A methionine on a strand of the target, a single-stranded DNA-binding protein from Lentzea, met the starting 79-residue minibinder in two ways: its side chain lay against the binder's second helix, and its backbone paired with the binder's third strand. Nothing was measured experimentally; all structures and binding effects were computed.

Target sequence: MITVVGSVASEITYKHGEDGKTNAYFRLSSTERRYNTSIGDWEDGETLWLGISCWRKLADSVKTTLSKGDPVIVQGKLRMRHYEKDDQKRTAFNLDALHVGLDLSRVQSLGAAPVVEPRVGEDLAEEPIPF

Starting binder: SLVRDRFFRRIKEFVRNSPYGENYRPELREDGGTFIATLIVRGVSRREANSAILRLMFAIADFVAEHSLYVDFELEFEN

Predicted starting complex, target first:
């Protein structure tokens, strides 16, 4: 099994197949960070794009829980499949997901600005009580 | 087959030129018209091995498209 960390990069496609099997599909983007010794700082590397397929109960949960932009961790089976579109040969990069989770280290807070700012002269920080 | 042998050669060249390449032993098998590309890993963390197999996937993408292949990837950890 392979683990990929990234973000939901498309709308969630959800379908109920003729055999009763549910499927959810979305694209995942993952951008690697690497240290650039030439500039002494971190920079973004190449972006990985994967198709994420989810089935049955996982698909249902993904449909109801995830939205485009959500940070995710996905674990599953990594596959490459050729296909043709517009008479051009292409390769699909797919991960058949077994586990999908929100990446809590990167969940964006709603209303991220501070709720209250100090007023001049009113909101002085108290010193710790000495014990 | 000639395609299989060239594909495996391409995989071996990638591994040889990779960071920690000595810690990976590539294997290739066929199952029902799908290639199974396995990296057998020794002495490398799961995180590093996971990154390596993703890089392998991108490194062979042109060959896979050119020869219309289906490929599944596996990691196996020894010790």
């Amino acid at each position: 099994m392979i683990t990929v960390v990234g973000s939901v990069a498309s709308e969630i496609t959800y379908k109920h197949g003729e055999d009763g099997k549910t499927n959810a599909y979305f694209r995942l983007s993952s951008t690697e960070r690497r240290y650039n010794t030439s500039i002494g700082d971190w920079e973004d590397g190449e972006t990985l794009w994967l198709g994420i397929s989810c089935w049955r109960k996982l698909a249902d949960s993904v449909k109801t829980t995830l939205s485009k932009g959500d940070p995710v961790i996905v674990q599953g089976k990594l596959r490459m499949r050729h296909y043709e579109k517009d008479d051009q040969k292409r390769t699909a990069f797919n991960l058949d997901a077994l586990h999908v989770g929100l990446d809590l280290s990167r969940v964006q807070s709603l209303g991220a600005a501070p709720v209250v700012e100090p007023r001049v002269g009113e909101d002085l920080a108290e010193e710790p009580i000495p014990f | 087959s000639l395609v299989r042998d060239r594909f495996f050669r391409r995989i071996k060249e990638f591994v040889r030129n990779s960071p920690y390449g000595e810690n990976y032993r590539p294997e290739l098998r066929e199952d029902g018209g799908t290639f199974i590309a396995t990296l057998i890993v020794r002495g490398v963390s799961r995180r590093e091995a996971n990154s390596a197999i993703l890089r392998l996937m991108f490194a062979i993408a042109d060959f896979v498209a050119e020869h219309s292949l289906y490929v599944d990837f596996e990691l196996e950890f020894e010790n």

That methionine was target M80. Each candidate was made from the incumbent, the best design up to that point, and compared with it.

The first candidate carried L69K on the binder's third strand, where leucine shared a backbone hydrogen bond with target H82. Predicted affinity fell sharply. The binder could no longer be placed reliably on the target, perhaps because a charged side chain unsettled this end of the strand.

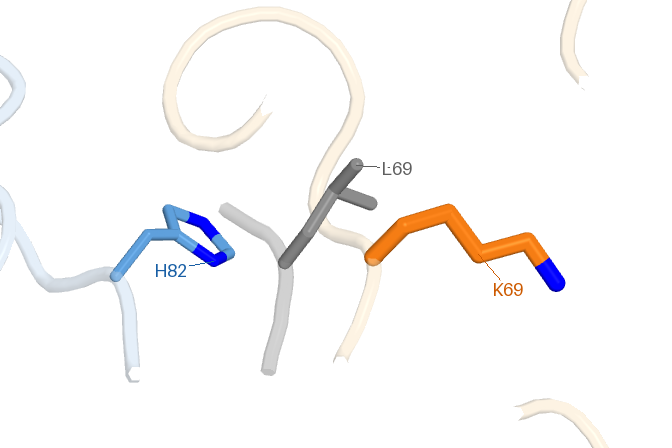
Binder L69K is shown with target H82, with the old side chain in gray, the new in orange and the target in blue. Throughout, dashed lines are the polar contacts of just the one model drawn; the text follows the consensus of the predictions, so the two can differ.

At the strand's other end, L75W replaced a leucine resting on target I2. The modelled interaction became much weaker. Tryptophan only grazed target M1 and I2, and binder M57 lost target L50, suggesting that the large ring fitted poorly.

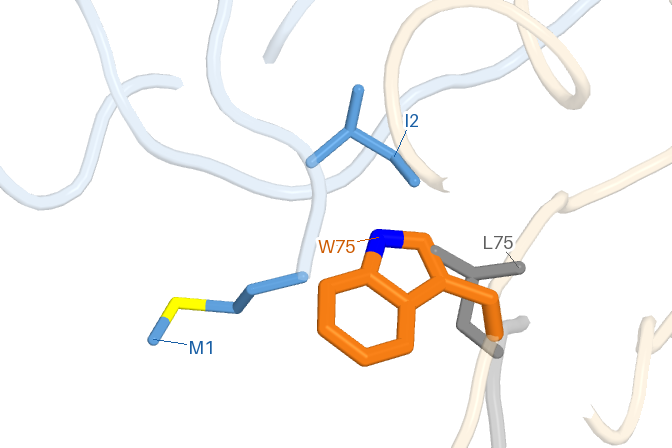
Binder L75W is shown beside target M1 and I2.

N50S and F73Y came together. The helix asparagine had touched target T3 and hydrogen-bonded to its backbone, while the strand phenylalanine had paired with target L78 and covered L78 and M80. The pair was predicted to weaken binding greatly. Both new residues kept those contacts, but the helix packing changed, with binder I60 leaving target M80. A hydroxyl among nonpolar side chains may have been costly, although neither replacement was tested alone.

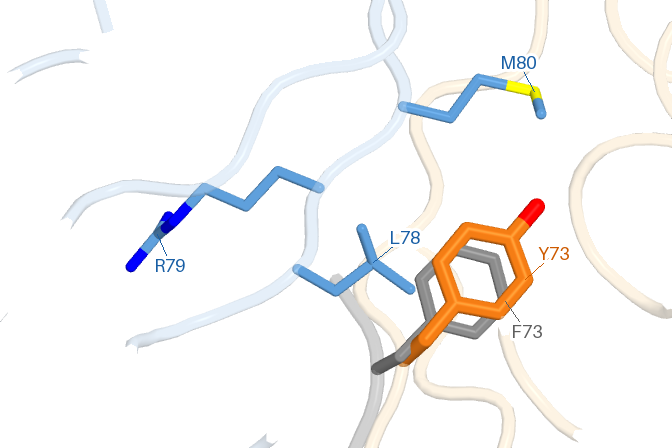
Binder F73Y is shown with target L78, R79 and M80.

The next candidate combined A65S, at an alanine whose backbone bonded to target T91, with D72L, at an aspartate forming salt bridges to target R79 and R81. Predicted affinity fell. Serine lay against target K89 and R90 without the hydrogen bond, and leucine touched target R79 but offered no charge. Either polar loss could have contributed.

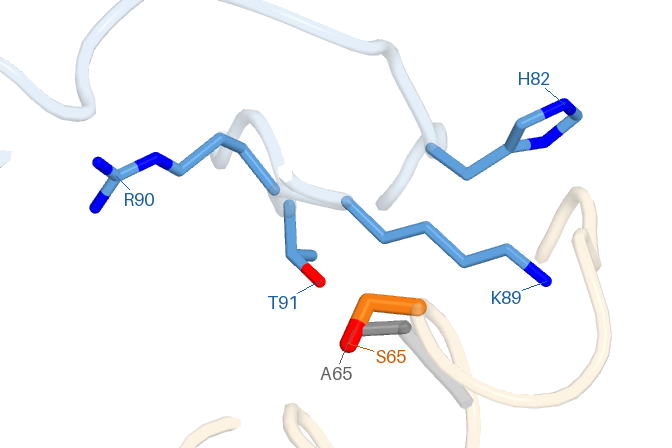
Binder A65S is shown near target K89, R90 and T91.

D72Q changed the same salt-bridging aspartate, alongside M57W at a helix methionine that reached target L50, L78, M80 and F93. The modelled interaction was far weaker, and no dependable bound arrangement emerged. Crowding by tryptophan and loss of the negative charge were both plausible causes.

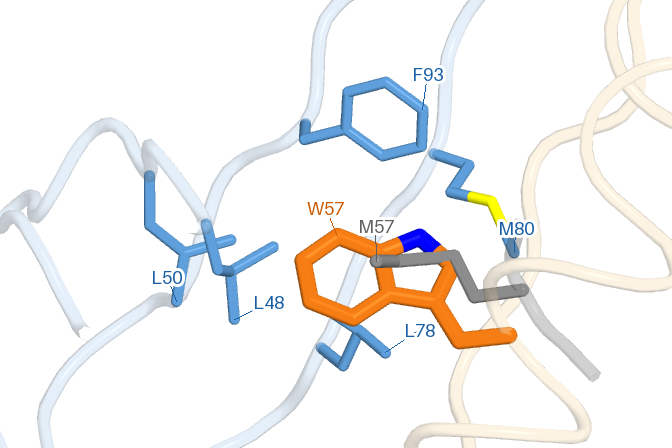
Binder M57W is shown with target L48, L50, L78, M80 and F93.

N50V removed the amide that bonded to the backbone of target T3. Predicted affinity was essentially unchanged, and the incumbent stayed. Valine touched target V4 and L48, and binder R47 gained a salt bridge to target E32, possibly offsetting the lost bond and reduced packing by binder I53 and L54.

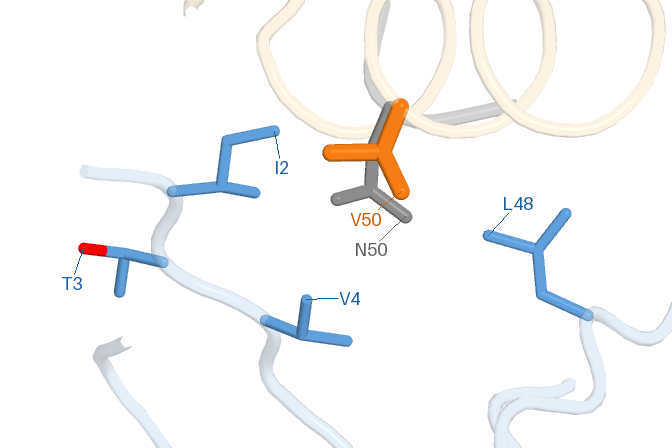
Binder N50V is shown with target I2, T3, V4 and L48, the old binder overlaid on the new pose.

M57Q put an amide in place of the methionine lying among target L50, L78, M80 and F93. This was predicted to weaken binding severely. The binder had no reliable placement, consistent with the cost of burying a polar group among side chains unable to satisfy its hydrogen bonds.

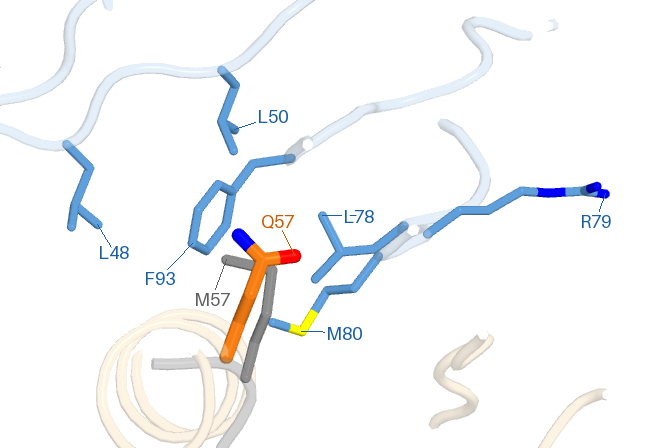
Binder M57Q is shown with target L50, L78, M80 and F93.

M57A cut the same methionine, with its four nonpolar partners, back to a methyl group. Predicted affinity rose, and this candidate became the incumbent. Alanine touched only target F93, but binder A61 and V64 gained packing against target T91. The smaller side chain probably let the helix settle closer to the target's sheet.

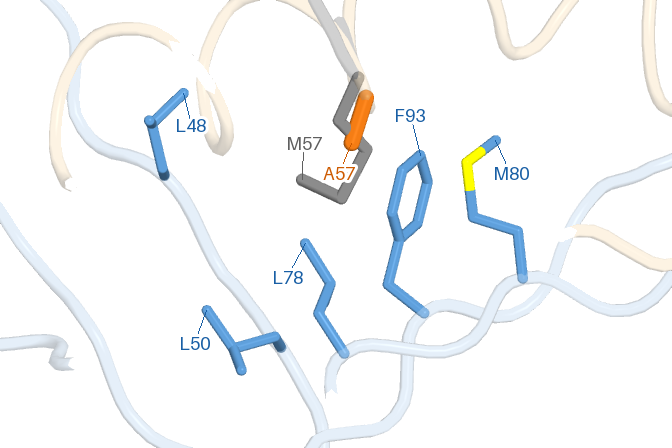
Binder M57A is shown with target L50, L78, M80 and F93.

On that background, A65Y enlarged an alanine that contacted target K89 and R90 and bonded through its backbone to target T91. The modelled interaction got weaker. Tyrosine leaned on target T91, but binder positions 61 and 65 both lost their hydrogen bonds to it, as though the ring held the helix away.

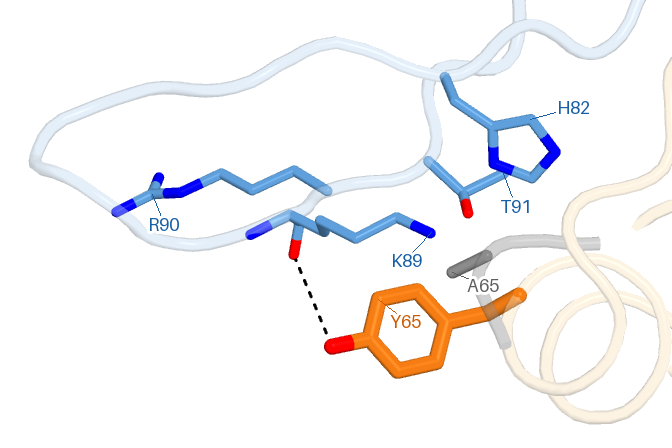
Binder A65Y is shown near target K89, R90 and T91.

F58I and V71R changed a helix phenylalanine touching target L48 and F93 and a strand valine whose backbone bonded to target M80 and R81. Predicted affinity dropped steeply. The binder shifted: the arginine's backbone bonded to target H82, binder F73 paired with target M80, and isoleucine scarcely reached target L48. The strand pairing appeared to have slipped, though the two effects could not be separated.

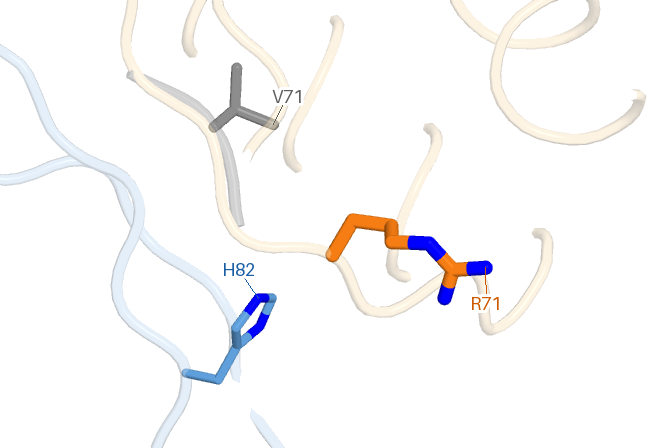
Binder V71R is shown with target H82, the old binder overlaid on the new pose.

S68K altered a loop serine touching target H82, while F73L altered the phenylalanine on target L78 and M80. Predicted binding stayed about level, and neither was retained. Both residues kept their contacts, suggesting that an aliphatic side chain could stand in for the ring.

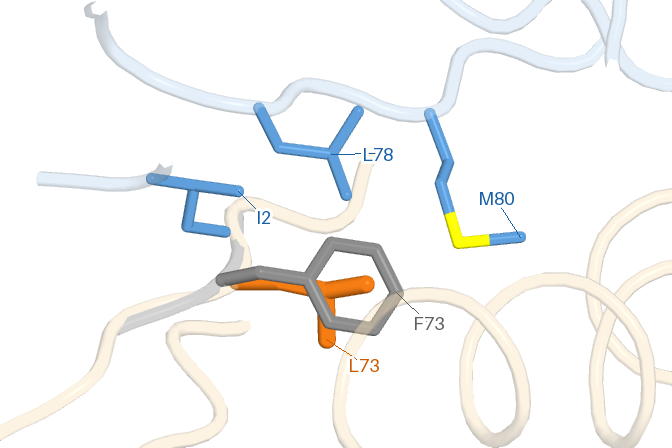
Binder F73L is shown with target I2, L78 and M80.

L69Y replaced the leucine paired with the backbone of target H82. The modelled interaction weakened greatly. Tyrosine still bonded to that histidine, but no longer backbone to backbone, and binder A65 lost its bond to target T91. Together with the lysine result, this suggested that leucine supported the local backbone geometry.

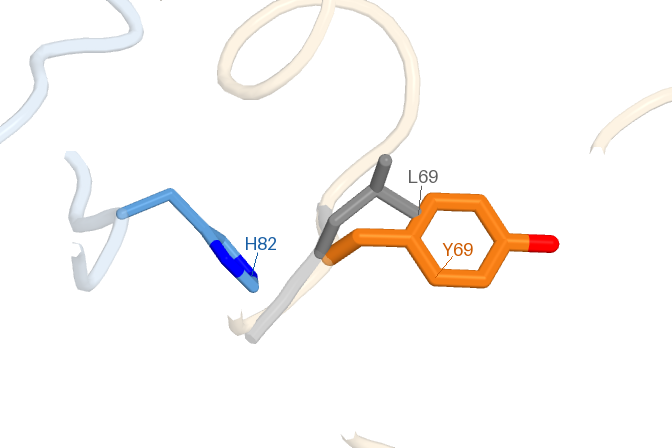
Binder L69Y is shown beside target H82.

S51R lengthened a helix serine that hydrogen-bonded to target E32. The replacement was predicted to strengthen binding and joined M57A in the incumbent. Arginine formed a salt bridge with target E32, lay against target E32 and L48, and hydrogen-bonded to target S30 and the backbones of S30 and E46. Its reach, positive charge and multiple donors probably suited this acidic patch.

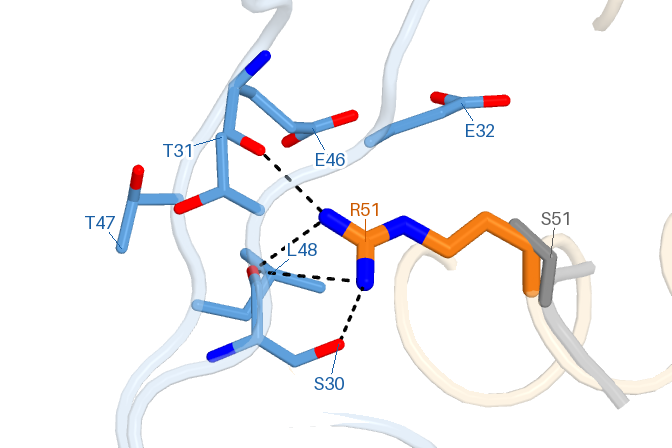
Binder S51R is shown with target S30, E32, E46 and L48.

R55E reversed the charge of an arginine that bridged target E32 and E46 near target R34, and F58S removed the ring touching target L48 and F93. Predicted affinity declined. Glutamate paired with target R34 but sat near the like-charged target E32, while serine kept only target F93. Repulsion, reduced packing or both may have outweighed the new salt bridge.

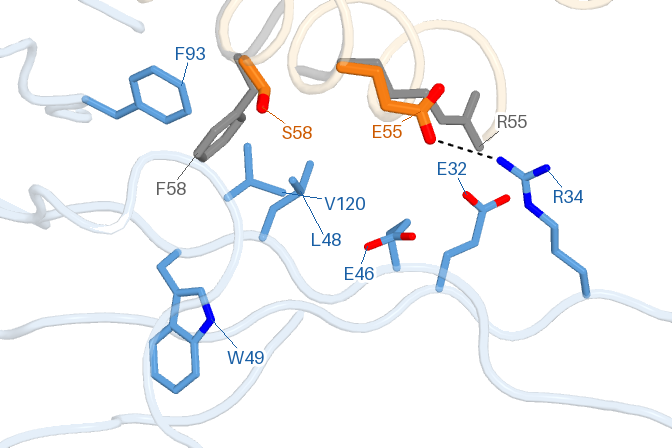
Binder R55E and F58S are shown with target E32, R34, E46, L48 and F93.

V71Q changed only the valine paired with target M80. The modelled interaction became far weaker. As in the candidate containing V71R, the binder shifted and this position bonded to target H82 instead. Valine's preference for strand geometry may have helped keep the pairing aligned.

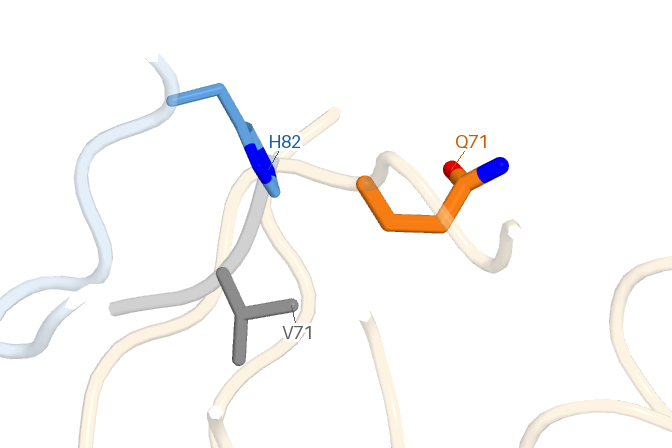
Binder V71Q is shown with target H82, the old binder overlaid on the new pose.

A57L enlarged the alanine touching target F93. Predicted affinity fell markedly. Leucine also reached target L78, but binder A61 lost its packing on target T91, and binder R51 its bond to the backbone of target S30. Bulk here probably displaced the helix, with branched leucine harder to accommodate than flexible methionine.

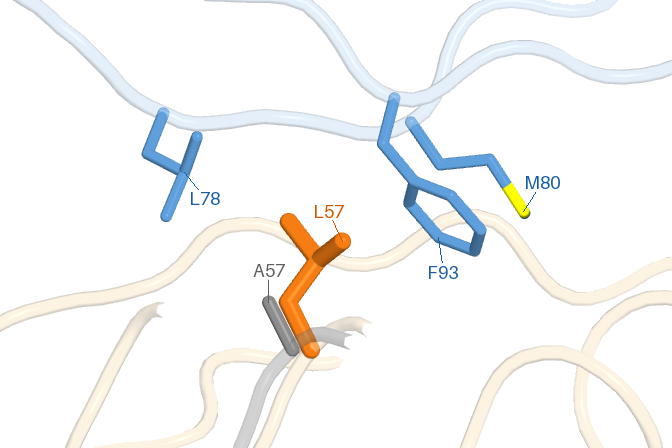
Binder A57L is shown with target L78, M80 and F93.

S68E put an acid in place of the loop serine beside target H82. The modelled interaction was about as strong as before, so serine remained. Glutamate kept the contact and added a salt bridge to target K89, which may have been worth little in competition with water.

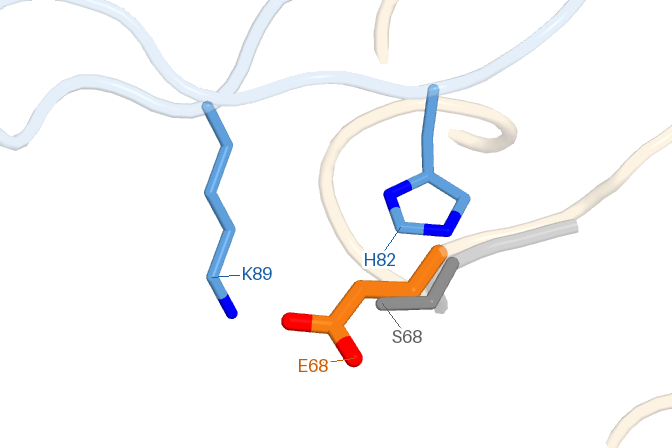
Binder S68E is shown with target H82 and K89.

I60L and A61G changed adjacent helix residues: isoleucine had touched target M80, and alanine had touched target T91 and F93. Predicted affinity rose, and both were carried forward. Leucine only brushed target M80, while glycine kept the backbone bond to target T91 without alanine's packing. These contacts did not explain the gain, and neither replacement could be credited alone.

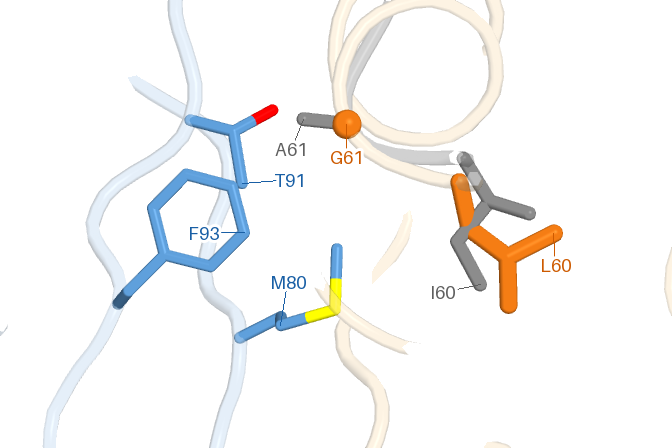
Binder I60L and A61G are shown with target M80, T91 and F93.

L54A shortened a helix leucine nestled against target V4, L48 and L78. It was predicted to weaken binding substantially. Alanine made only marginal contact with target L48, L78 and F93, probably leaving nonpolar space unfilled.

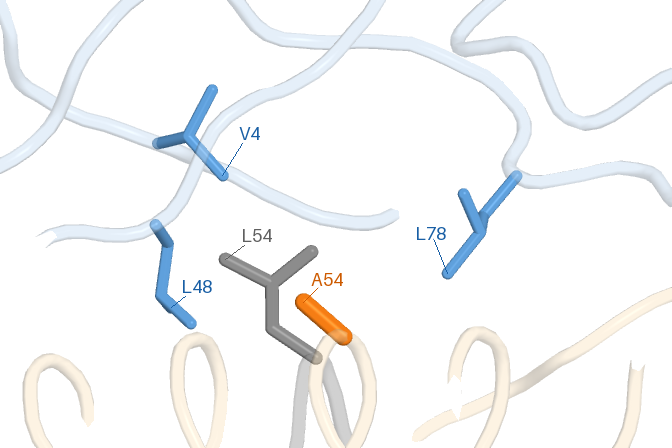
Binder L54A is shown with target V4, L48 and L78.

The best design overall carried S51R, M57A, I60L and A61G. Its interface was modelled with confidence, and its predicted binding was far stronger than that of the starting binder.

Final binder: SLVRDRFFRRIKEFVRNSPYGENYRPELREDGGTFIATLIVRGVSRREANRAILRLAFALGDFVAEHSLYVDFELEFEN

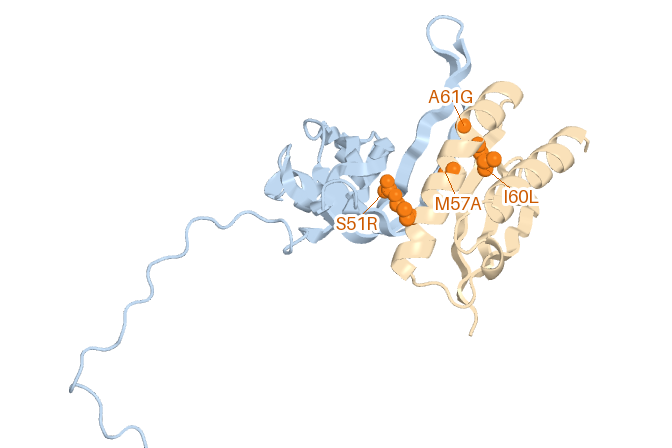
The final complex is shown with the target in pale blue, the binder in pale orange and the side chains changed from the start as orange spheres.

Taken together, the predictions favored a binder strand whose positions 69, 71 and 73 paired with the backbones of target H82, M80 and L78. They preferred leucine at binder positions 69 and 75, valine at 71 and a nonpolar side chain at 73. An aspartate at 72, facing target R79 and R81, also seemed useful, although it was never changed alone.

On the binder's helix, the predictions favored leucine at 54 against the target's nonpolar patch, a small residue at 57, and small residues at 61 and 65 bonding through their backbones to target T91. Arginine at 51 suited the acidic region around target E32. Support for binder R55, F58, L60 and G61 came only from paired replacements, and loop position 68 tolerated either charge. The changes to avoid, by these predictions, were bulky or polar side chains at binder position 57, large rings at 65, 69 or 75, long polar side chains at 69 or 71, and shortening the leucine at 54.